# Interface mutations in a nanobody designed against CyaY

## The starting design and its site

The starting design is a 118-residue nanobody (VHH) modelled against the β-sheet of CyaY, an iron-sulfur cluster assembly protein from Sutterellaceae. All structures and binding outcomes described here are computer predictions, not measurements.

Target sequence: MTETEFLEASEALMQQVENAVDAAELDVECDRTGNVLTIEADSGEQIVINRHTPTQQMWLATRKGGLHFENSDGKWRNTRDGTTFESALQAALNFVCEEDVSFSLD

Starting nanobody sequence: QVQLVESGGGLVRPGGSLRLSCAASGSSSTAAIMGWYRQAPGKQRELVARIYSDGDTDYADSVKGRFTISRDNAKNAVYLQMNSLKPEDTAVYYCNAFLVGRGAGEYWGQGTQVTVSS

Computed backbone of the complex, before any changes:
């Protein structure tokens, strides 16, 4: 994937996340500064999503640890186990919100 | 505010060893991922090794078996033990950290030069 294609795909994903979090009306605050998107729950727990250009990866982290995803044929998958970014974000939202929340990137 | 400070670079002969150190100062935040990247003149910055908060690691194929990454979570510090150094390992080595919590985000150090030459 070219750097331009990566920047376009990663920007699309970050916009998609922002829109989906807003649409889900969760008790979280979503804030974007450059390559970093932060989702903060009322508890102060955070999800941090980072566009990591040197490796052409999207990174996702909570207090429990970090994950990184590569794009293959339009899909973002965890480089270690192949799970999707959406699945990982769902799990992260459940963690920071301390409950199973209703959420979809679509 | 948050600063990554590298140390341990230098000049070494082929076959020698160096140990790089990096610590995040100015933050009590946990580093979810820490790592070392390198950039040789005229080349793109590349991953050397990274380590996750649970201790899992990734290594570039070119350094597997020769380099070992480790971390001290209490200090938000990361280390790179470089053994059996080769001239092709010559580069500026950069520390990278991805923090969560107060001061969340990605941080890079200023770099430390490693030169492997006779």

Residues are numbered sequentially along each chain, not by an antibody scheme. In CDR3, Phe98 and Val100 together cover target Val48, Asn50, Trp59, Ala61 and Thr62, and Ala104 also meets Val48. The binder's Gly101 backbone and Glu106 form hydrogen bonds with target Gln46 and His52, respectively. In CDR1, Ala32 rests on target Gly65, and Ile33 on target Trp59, Gly66 and His68.

CDR2 is more polar: Arg50 and Tyr52 hydrogen-bond to target His68, while Asp56 and Asp58 form salt bridges with target Arg80. Framework residues Tyr37 and Trp108 lie against target Thr55 and Pro54.

Each mutant is made from, and compared with, the best design so far, called the reference.

## CDR1 and CDR2 along the target's Lys64–His68 segment

The interaction between CyaY and the Y52G mutant is predicted to suffer. In the starting design, binder Tyr52 lies against target Gly66, His68 and Arg80 and hydrogen-bonds to His68. Glycine removes the whole side chain, and the mutant cannot be placed reliably on the target, suggesting that this reference depends on those contacts.

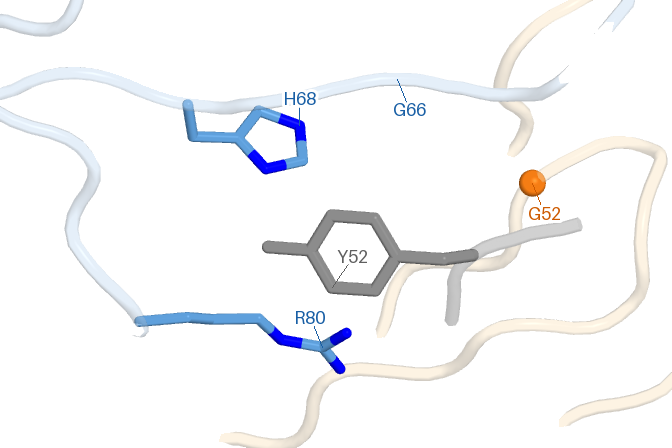
The Y52G site, with the old side chain in gray, the new residue in orange, and target Gly66, His68 and Arg80 in blue. These views use one predicted model apiece and draw its polar contacts as dashes; the description keeps to bonds found in a majority of the models.

Following A32K, the nanobody is expected to bind more weakly. Binder Ala32 sits against target Gly65, where the lack of a side chain lets the proteins approach closely. A long, charged lysine may not fit there, although the mutant yields no dependable structure to confirm this.

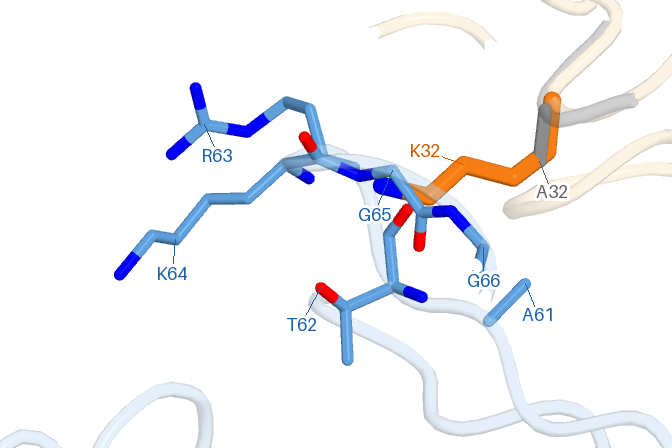
A32K superimposed on the reference complex, beside target Ala61 through Gly66.

Upon S53D, the complex is predicted to form less readily. Binder Ser53 only grazes target Lys64 and Gly65. Aspartate could in principle pair with the lysine, but no well-defined binding arrangement emerges. One possible cost is stripping water from a carboxylate next to the target backbone.

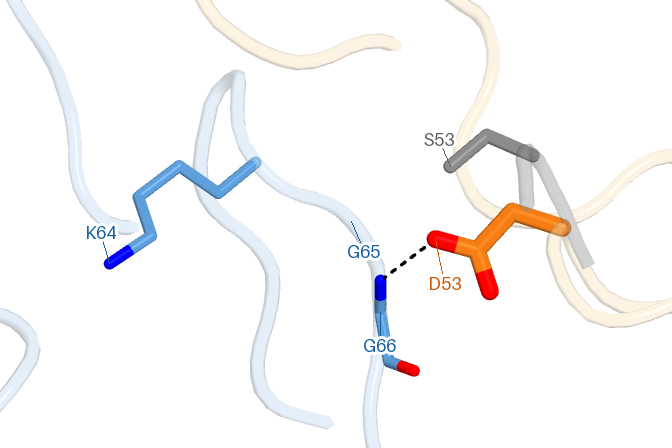
S53D, shown with target Lys64, Gly65 and Gly66.

With Y52F in place, computed binding is weaker than for the reference. Phenylalanine keeps the ring that meets target Gly66, His68 and Arg80 but lacks the hydroxyl, and the mutant's position on CyaY is uncertain. A ring at this site may be worth its bulk only with the hydrogen bond to His68. The starting design remains the reference.

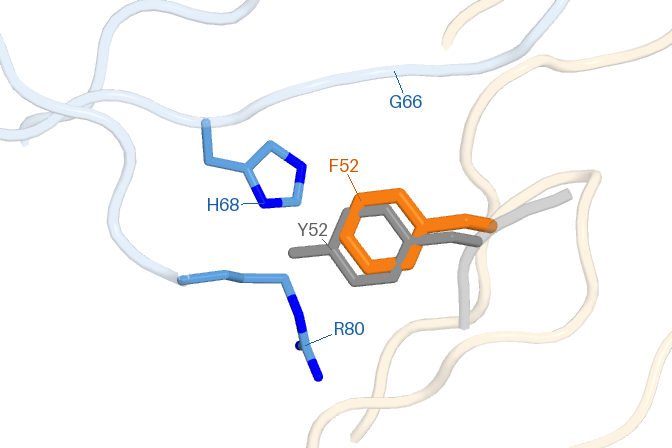
Y52F beside target Gly66, His68 and Arg80.

## CDR3 on the face of the sheet

After F98L, the model indicates that the nanobody likely binds tighter. Leucine reaches the same target residues as phenylalanine: Val48, Asn50, Trp59 and Ala61. Nearby, binder Asn96 gains a hydrogen bond to target His52 and binder Glu106 settles against target Asn50, while binder Ala104 eases away from Val48. The smaller hydrophobic side chain may let CDR3 seat more comfortably. F98L is carried forward.

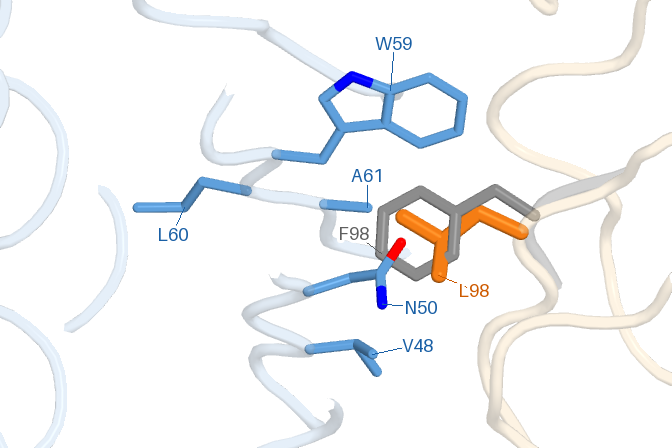
F98L among target Val48, Asn50, Trp59 and Ala61.

The predicted effect of A104K, judged against the new reference, is neutral. Binder Ala104 only brushes target Gln46 and Val48, whereas lysine lies along target Thr38 and Gln46. A backbone hydrogen bond also appears between binder Thr57 and target Arg80. The cost of ordering a flexible lysine may offset the added contact, and the mutation is not kept.

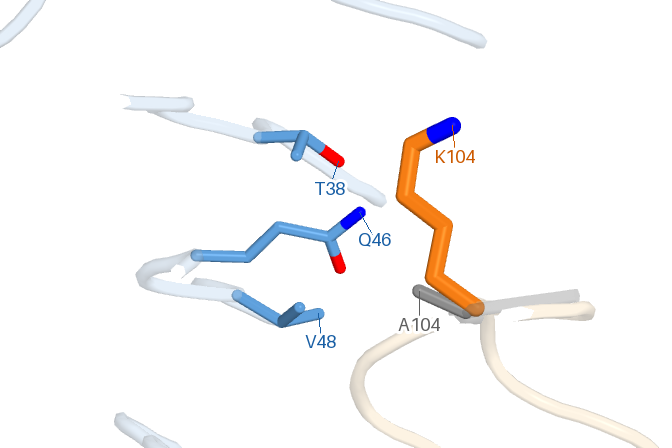
A104K with target Thr38, Gln46 and Val48.

The modelled interaction with CyaY suffers in the G101A mutant. The backbone hydrogen bond from this position to target Gln46 persists, so the contacts do not explain the loss. Glycine may permit a loop conformation that alanine strains.

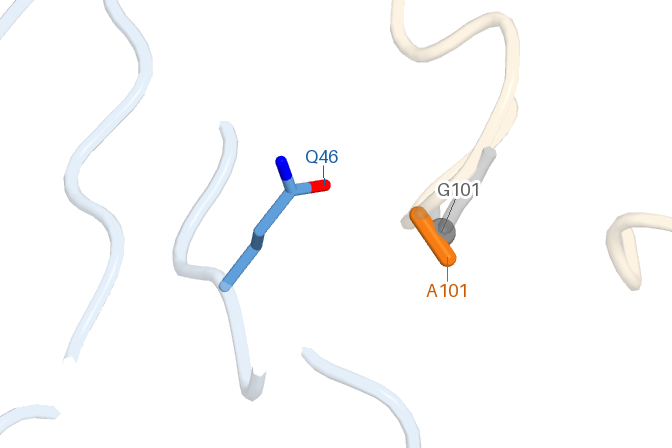
G101A next to target Gln46.

Following L98Y, the nanobody is predicted to bind far more weakly. Binder Leu98 occupies the patch formed by target Val48, Asn50, Trp59 and Ala61, and with tyrosine no reliable complex is obtained. Tyrosine restores the bulk of the original phenylalanine and adds a hydroxyl, which is probably hard to bury on this largely nonpolar surface.

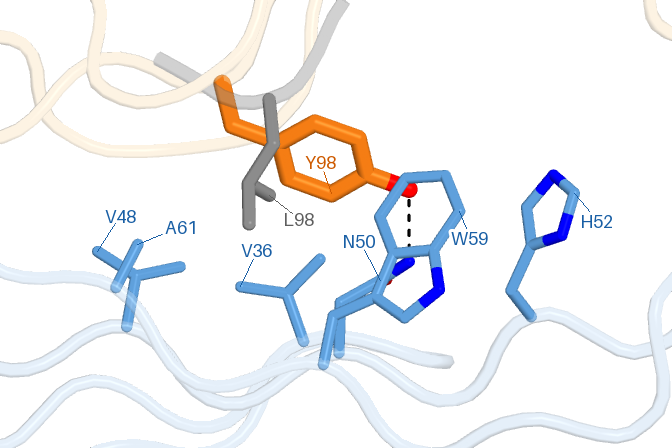
L98Y with target Val48, Asn50, His52, Trp59 and Ala61.

Upon V100T, the complex is expected to form less readily. Binder Val100 contacts target Val48, Ala61 and Thr62, whereas threonine keeps Ala61 and Thr62 but loses Val48. The side chains are almost the same shape, so the likely cause is the exchange of a methyl group for a hydroxyl near a hydrophobic partner. Valine is retained.

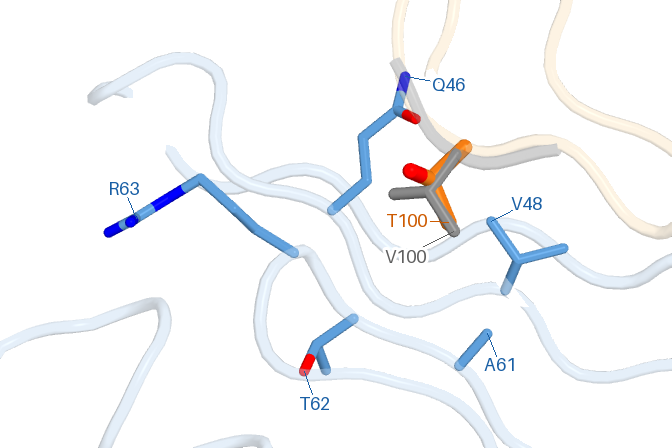
V100T, shown with target Val48, Ala61 and Thr62.

## CDR2 and CDR1 at the target's Lys64–Gly65 turn

With S53L in place, predicted binding is stronger than for the reference. Where serine makes only glancing contact, leucine rests firmly on target Lys64 and Gly65. Together with the aspartate result, this suggests that the site favors nonpolar contact with the lysine's hydrocarbon stem and the adjoining backbone over an opposite charge. S53L joins F98L in the reference.

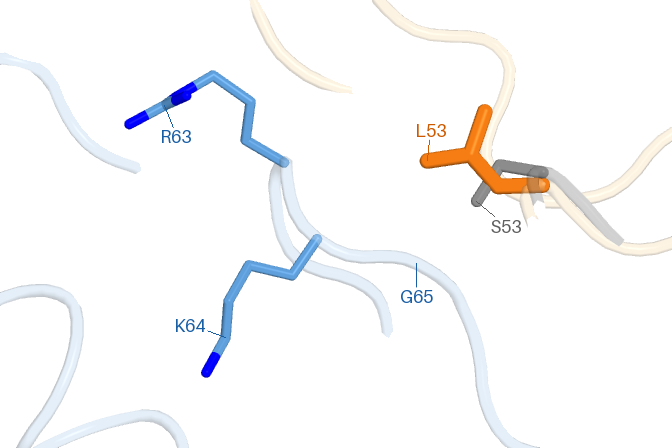
S53L beside target Arg63, Lys64 and Gly65.

After A32Y, the nanobody is expected to bind much more loosely. A large ring replaces the alanine methyl group that meets target Gly65, and the mutant has no convincing placement. Lysine and tyrosine differ in chemistry but are both unfavorable here, which points to limited space.

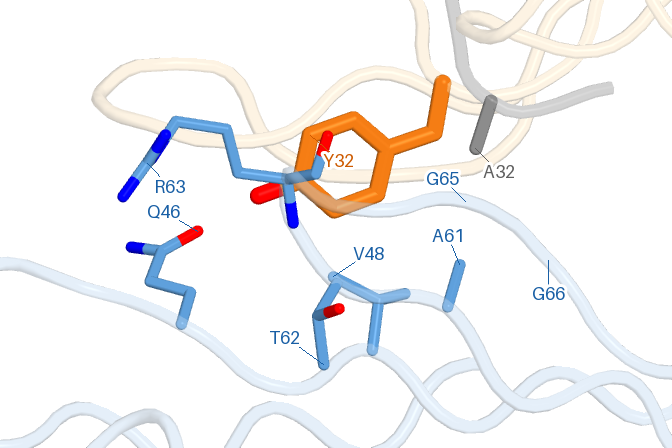
A32Y with target Ala61, Thr62, Arg63, Gly65 and Gly66.

## CDR3 near target His52 and Gln46

The computed effect of E106D is a reduction in binding. In the reference, binder Glu106 hydrogen-bonds to target Asn50 and His52. Aspartate still touches Asn50 but makes neither bond, and binder Leu98 loses contact with target Val48. Because the charge is unchanged, the extra reach of glutamate appears to be what matters.

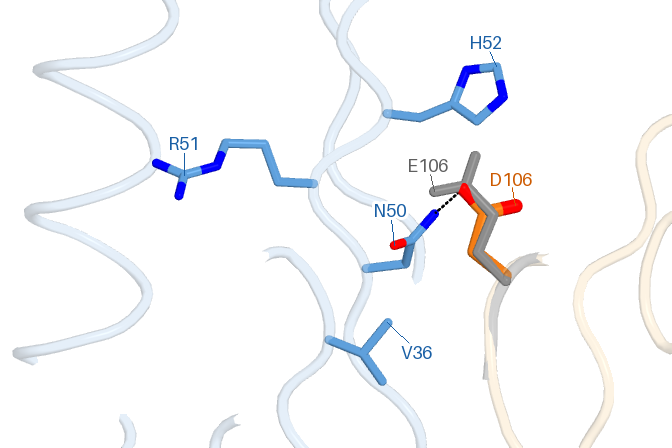
E106D near target Val36, Asn50, Arg51 and His52.

The interaction between CyaY and the A104T mutant is predicted to suffer. Alanine scarcely reaches the target, whereas threonine hydrogen-bonds to target Gln46 and lies against Val48. These contacts do not account for the decline. As with lysine at this position, a closer association brings no computed benefit.

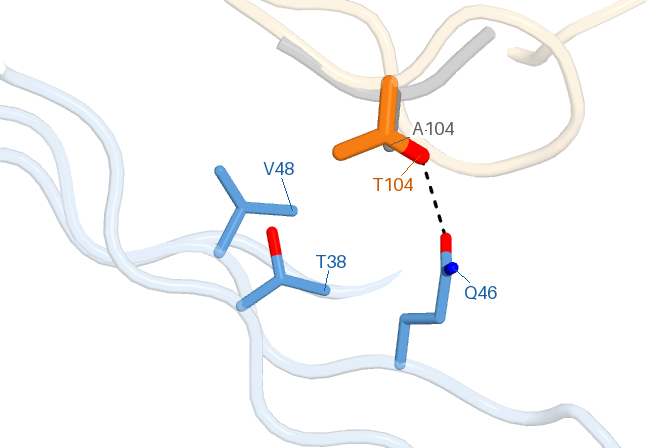
A104T beside target Thr38, Gln46 and Val48.

Following N96Q, modelled binding is far weaker. Binder Asn96 hydrogen-bonds to target His52, but the longer glutamine lies against target Trp59 instead. Binder Glu106 also loses its bond to His52. The polar network around this histidine seems to require side chains of closely matched length. The reference still carries only F98L and S53L.

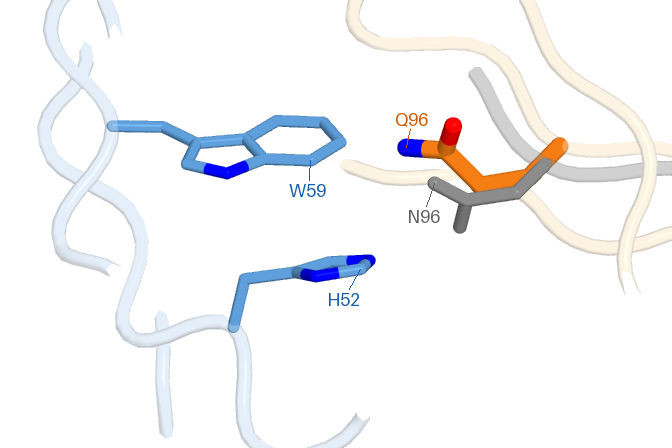
N96Q with target His52 and Trp59.

## Around target Trp59 and His68

Upon I33F, the complex is predicted to form about as readily as before. In the current reference, binder Ile33 contacts target Trp59 and Gly66. Phenylalanine keeps both and extends to target Leu67 and His68. The position apparently has room for a larger hydrophobic group without profiting from it, and isoleucine stays.

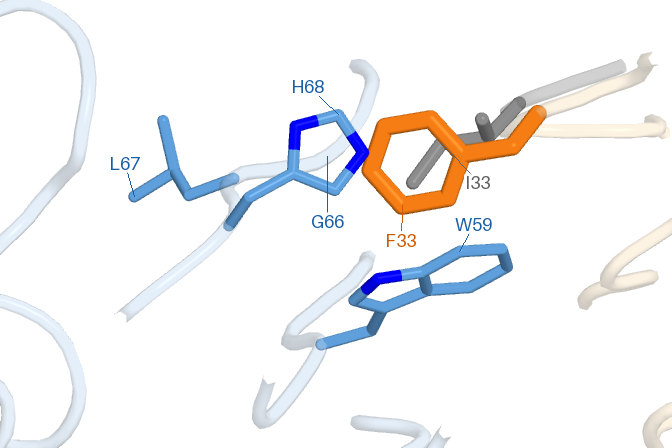
I33F among target Trp59, Gly66, Leu67 and His68.

With L98I in place, computed binding is much weaker than for the reference. Binder Leu98 here touches target Val48, Asn50 and Trp59. Isoleucine loses the contact with Val48, as does binder Val100. Leucine and isoleucine are the same size, so branching closer to the backbone probably disturbs how CDR3 covers this valine.

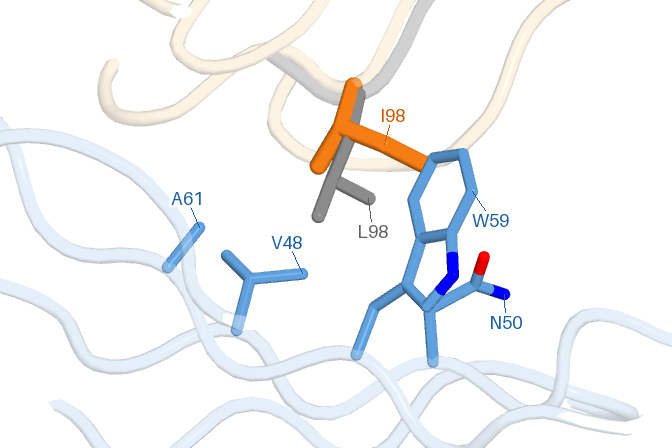
L98I with target Val48, Asn50, Trp59 and Ala61.

After Y52G, the nanobody is predicted to bind far more tightly. In this reference, binder Tyr52 touches and hydrogen-bonds to target His68 alone, without its original contacts to Gly66 and Arg80. Glycine makes no persistent contact of its own, but binder Arg50 now lies against target Trp59. Removing the ring may allow CDR2 to settle once Leu53 provides a neighboring hold.

The same mutation is unfavorable in the starting design. The two backgrounds differ by both F98L and S53L, so the reversal cannot be assigned to either alone. Y52G is carried forward.

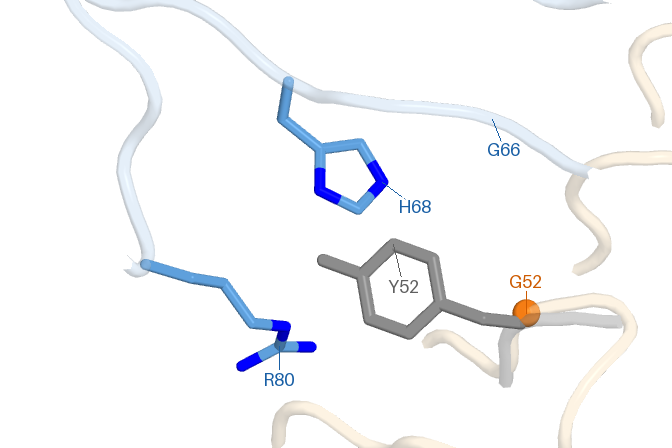
Y52G, shown with target Gly66, His68 and Arg80.

The predicted effect of L98Y, judged against this updated reference, is a large reduction in binding. Leucine contacts target Val48, Asn50 and Trp59, whereas the tyrosine mutant again cannot be positioned with confidence. The penalty survives the changes in CDR2, consistent with a local mismatch in size and polarity, and leucine is retained.

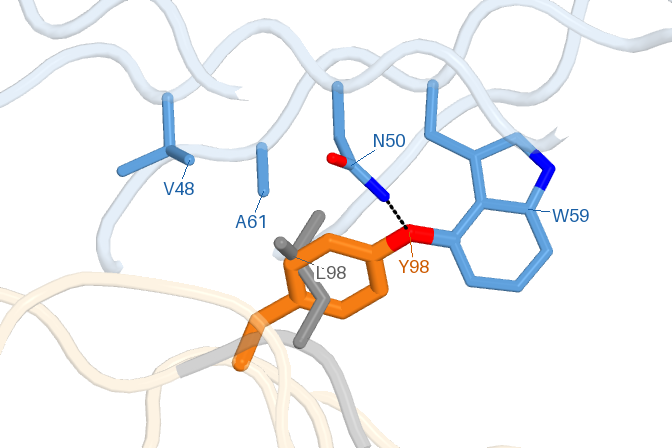
L98Y beside target Val48, Asn50, Trp59 and Ala61.

## The interface as a whole

The best design combines Y52G, S53L and F98L. It is predicted to bind far better than the starting design, and its interface is modelled with confidence.

Final sequence: QVQLVESGGGLVRPGGSLRLSCAASGSSSTAAIMGWYRQAPGKQRELVARIGLDGDTDYADSVKGRFTISRDNAKNAVYLQMNSLKPEDTAVYYCNALLVGRGAGEYWGQGTQVTVSS

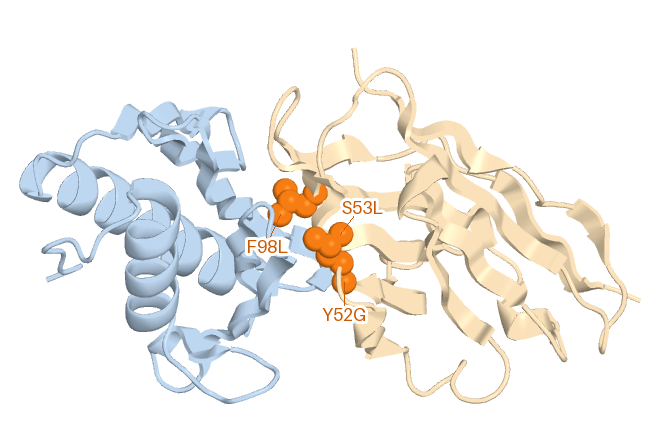
The final complex, with CyaY in pale blue, the nanobody in pale orange and the side chains that differ from the start as orange spheres.

The predictions favor a precisely shaped hydrophobic center. Binder Leu98 covers target Val48, Asn50 and Trp59, and binder Val100 covers target Val48, Ala61 and Thr62. At position 98, phenylalanine is less suitable than leucine, and tyrosine and isoleucine are strongly disfavored. Position 100 prefers valine to polar threonine. Around this center, length and flexibility appear to matter: binder Asn96 and Glu106 reach target His52 where glutamine and aspartate do not, and binder Gly101 is preferred to alanine beside target Gln46.

At the target's Lys64–Gly65 turn, the predictions favor a small residue at binder position 32 and leucine, rather than serine or aspartate, at 53. Glycine is favored at 52 with both new leucines present, but not in the starting background. The final design also keeps binder Arg50 against target Gln57, Trp59 and His68, binder Asp56 and Asp58 paired with target Arg80, and framework Tyr37 and Trp108 near target Pro54, although no mutant tests these directly.

Enlarging binder positions 33 or 104 adds contact without improving predicted binding. The changes to avoid are those that crowd target Gly65, uncover target Val48 or break the hydrogen bonds to target His52.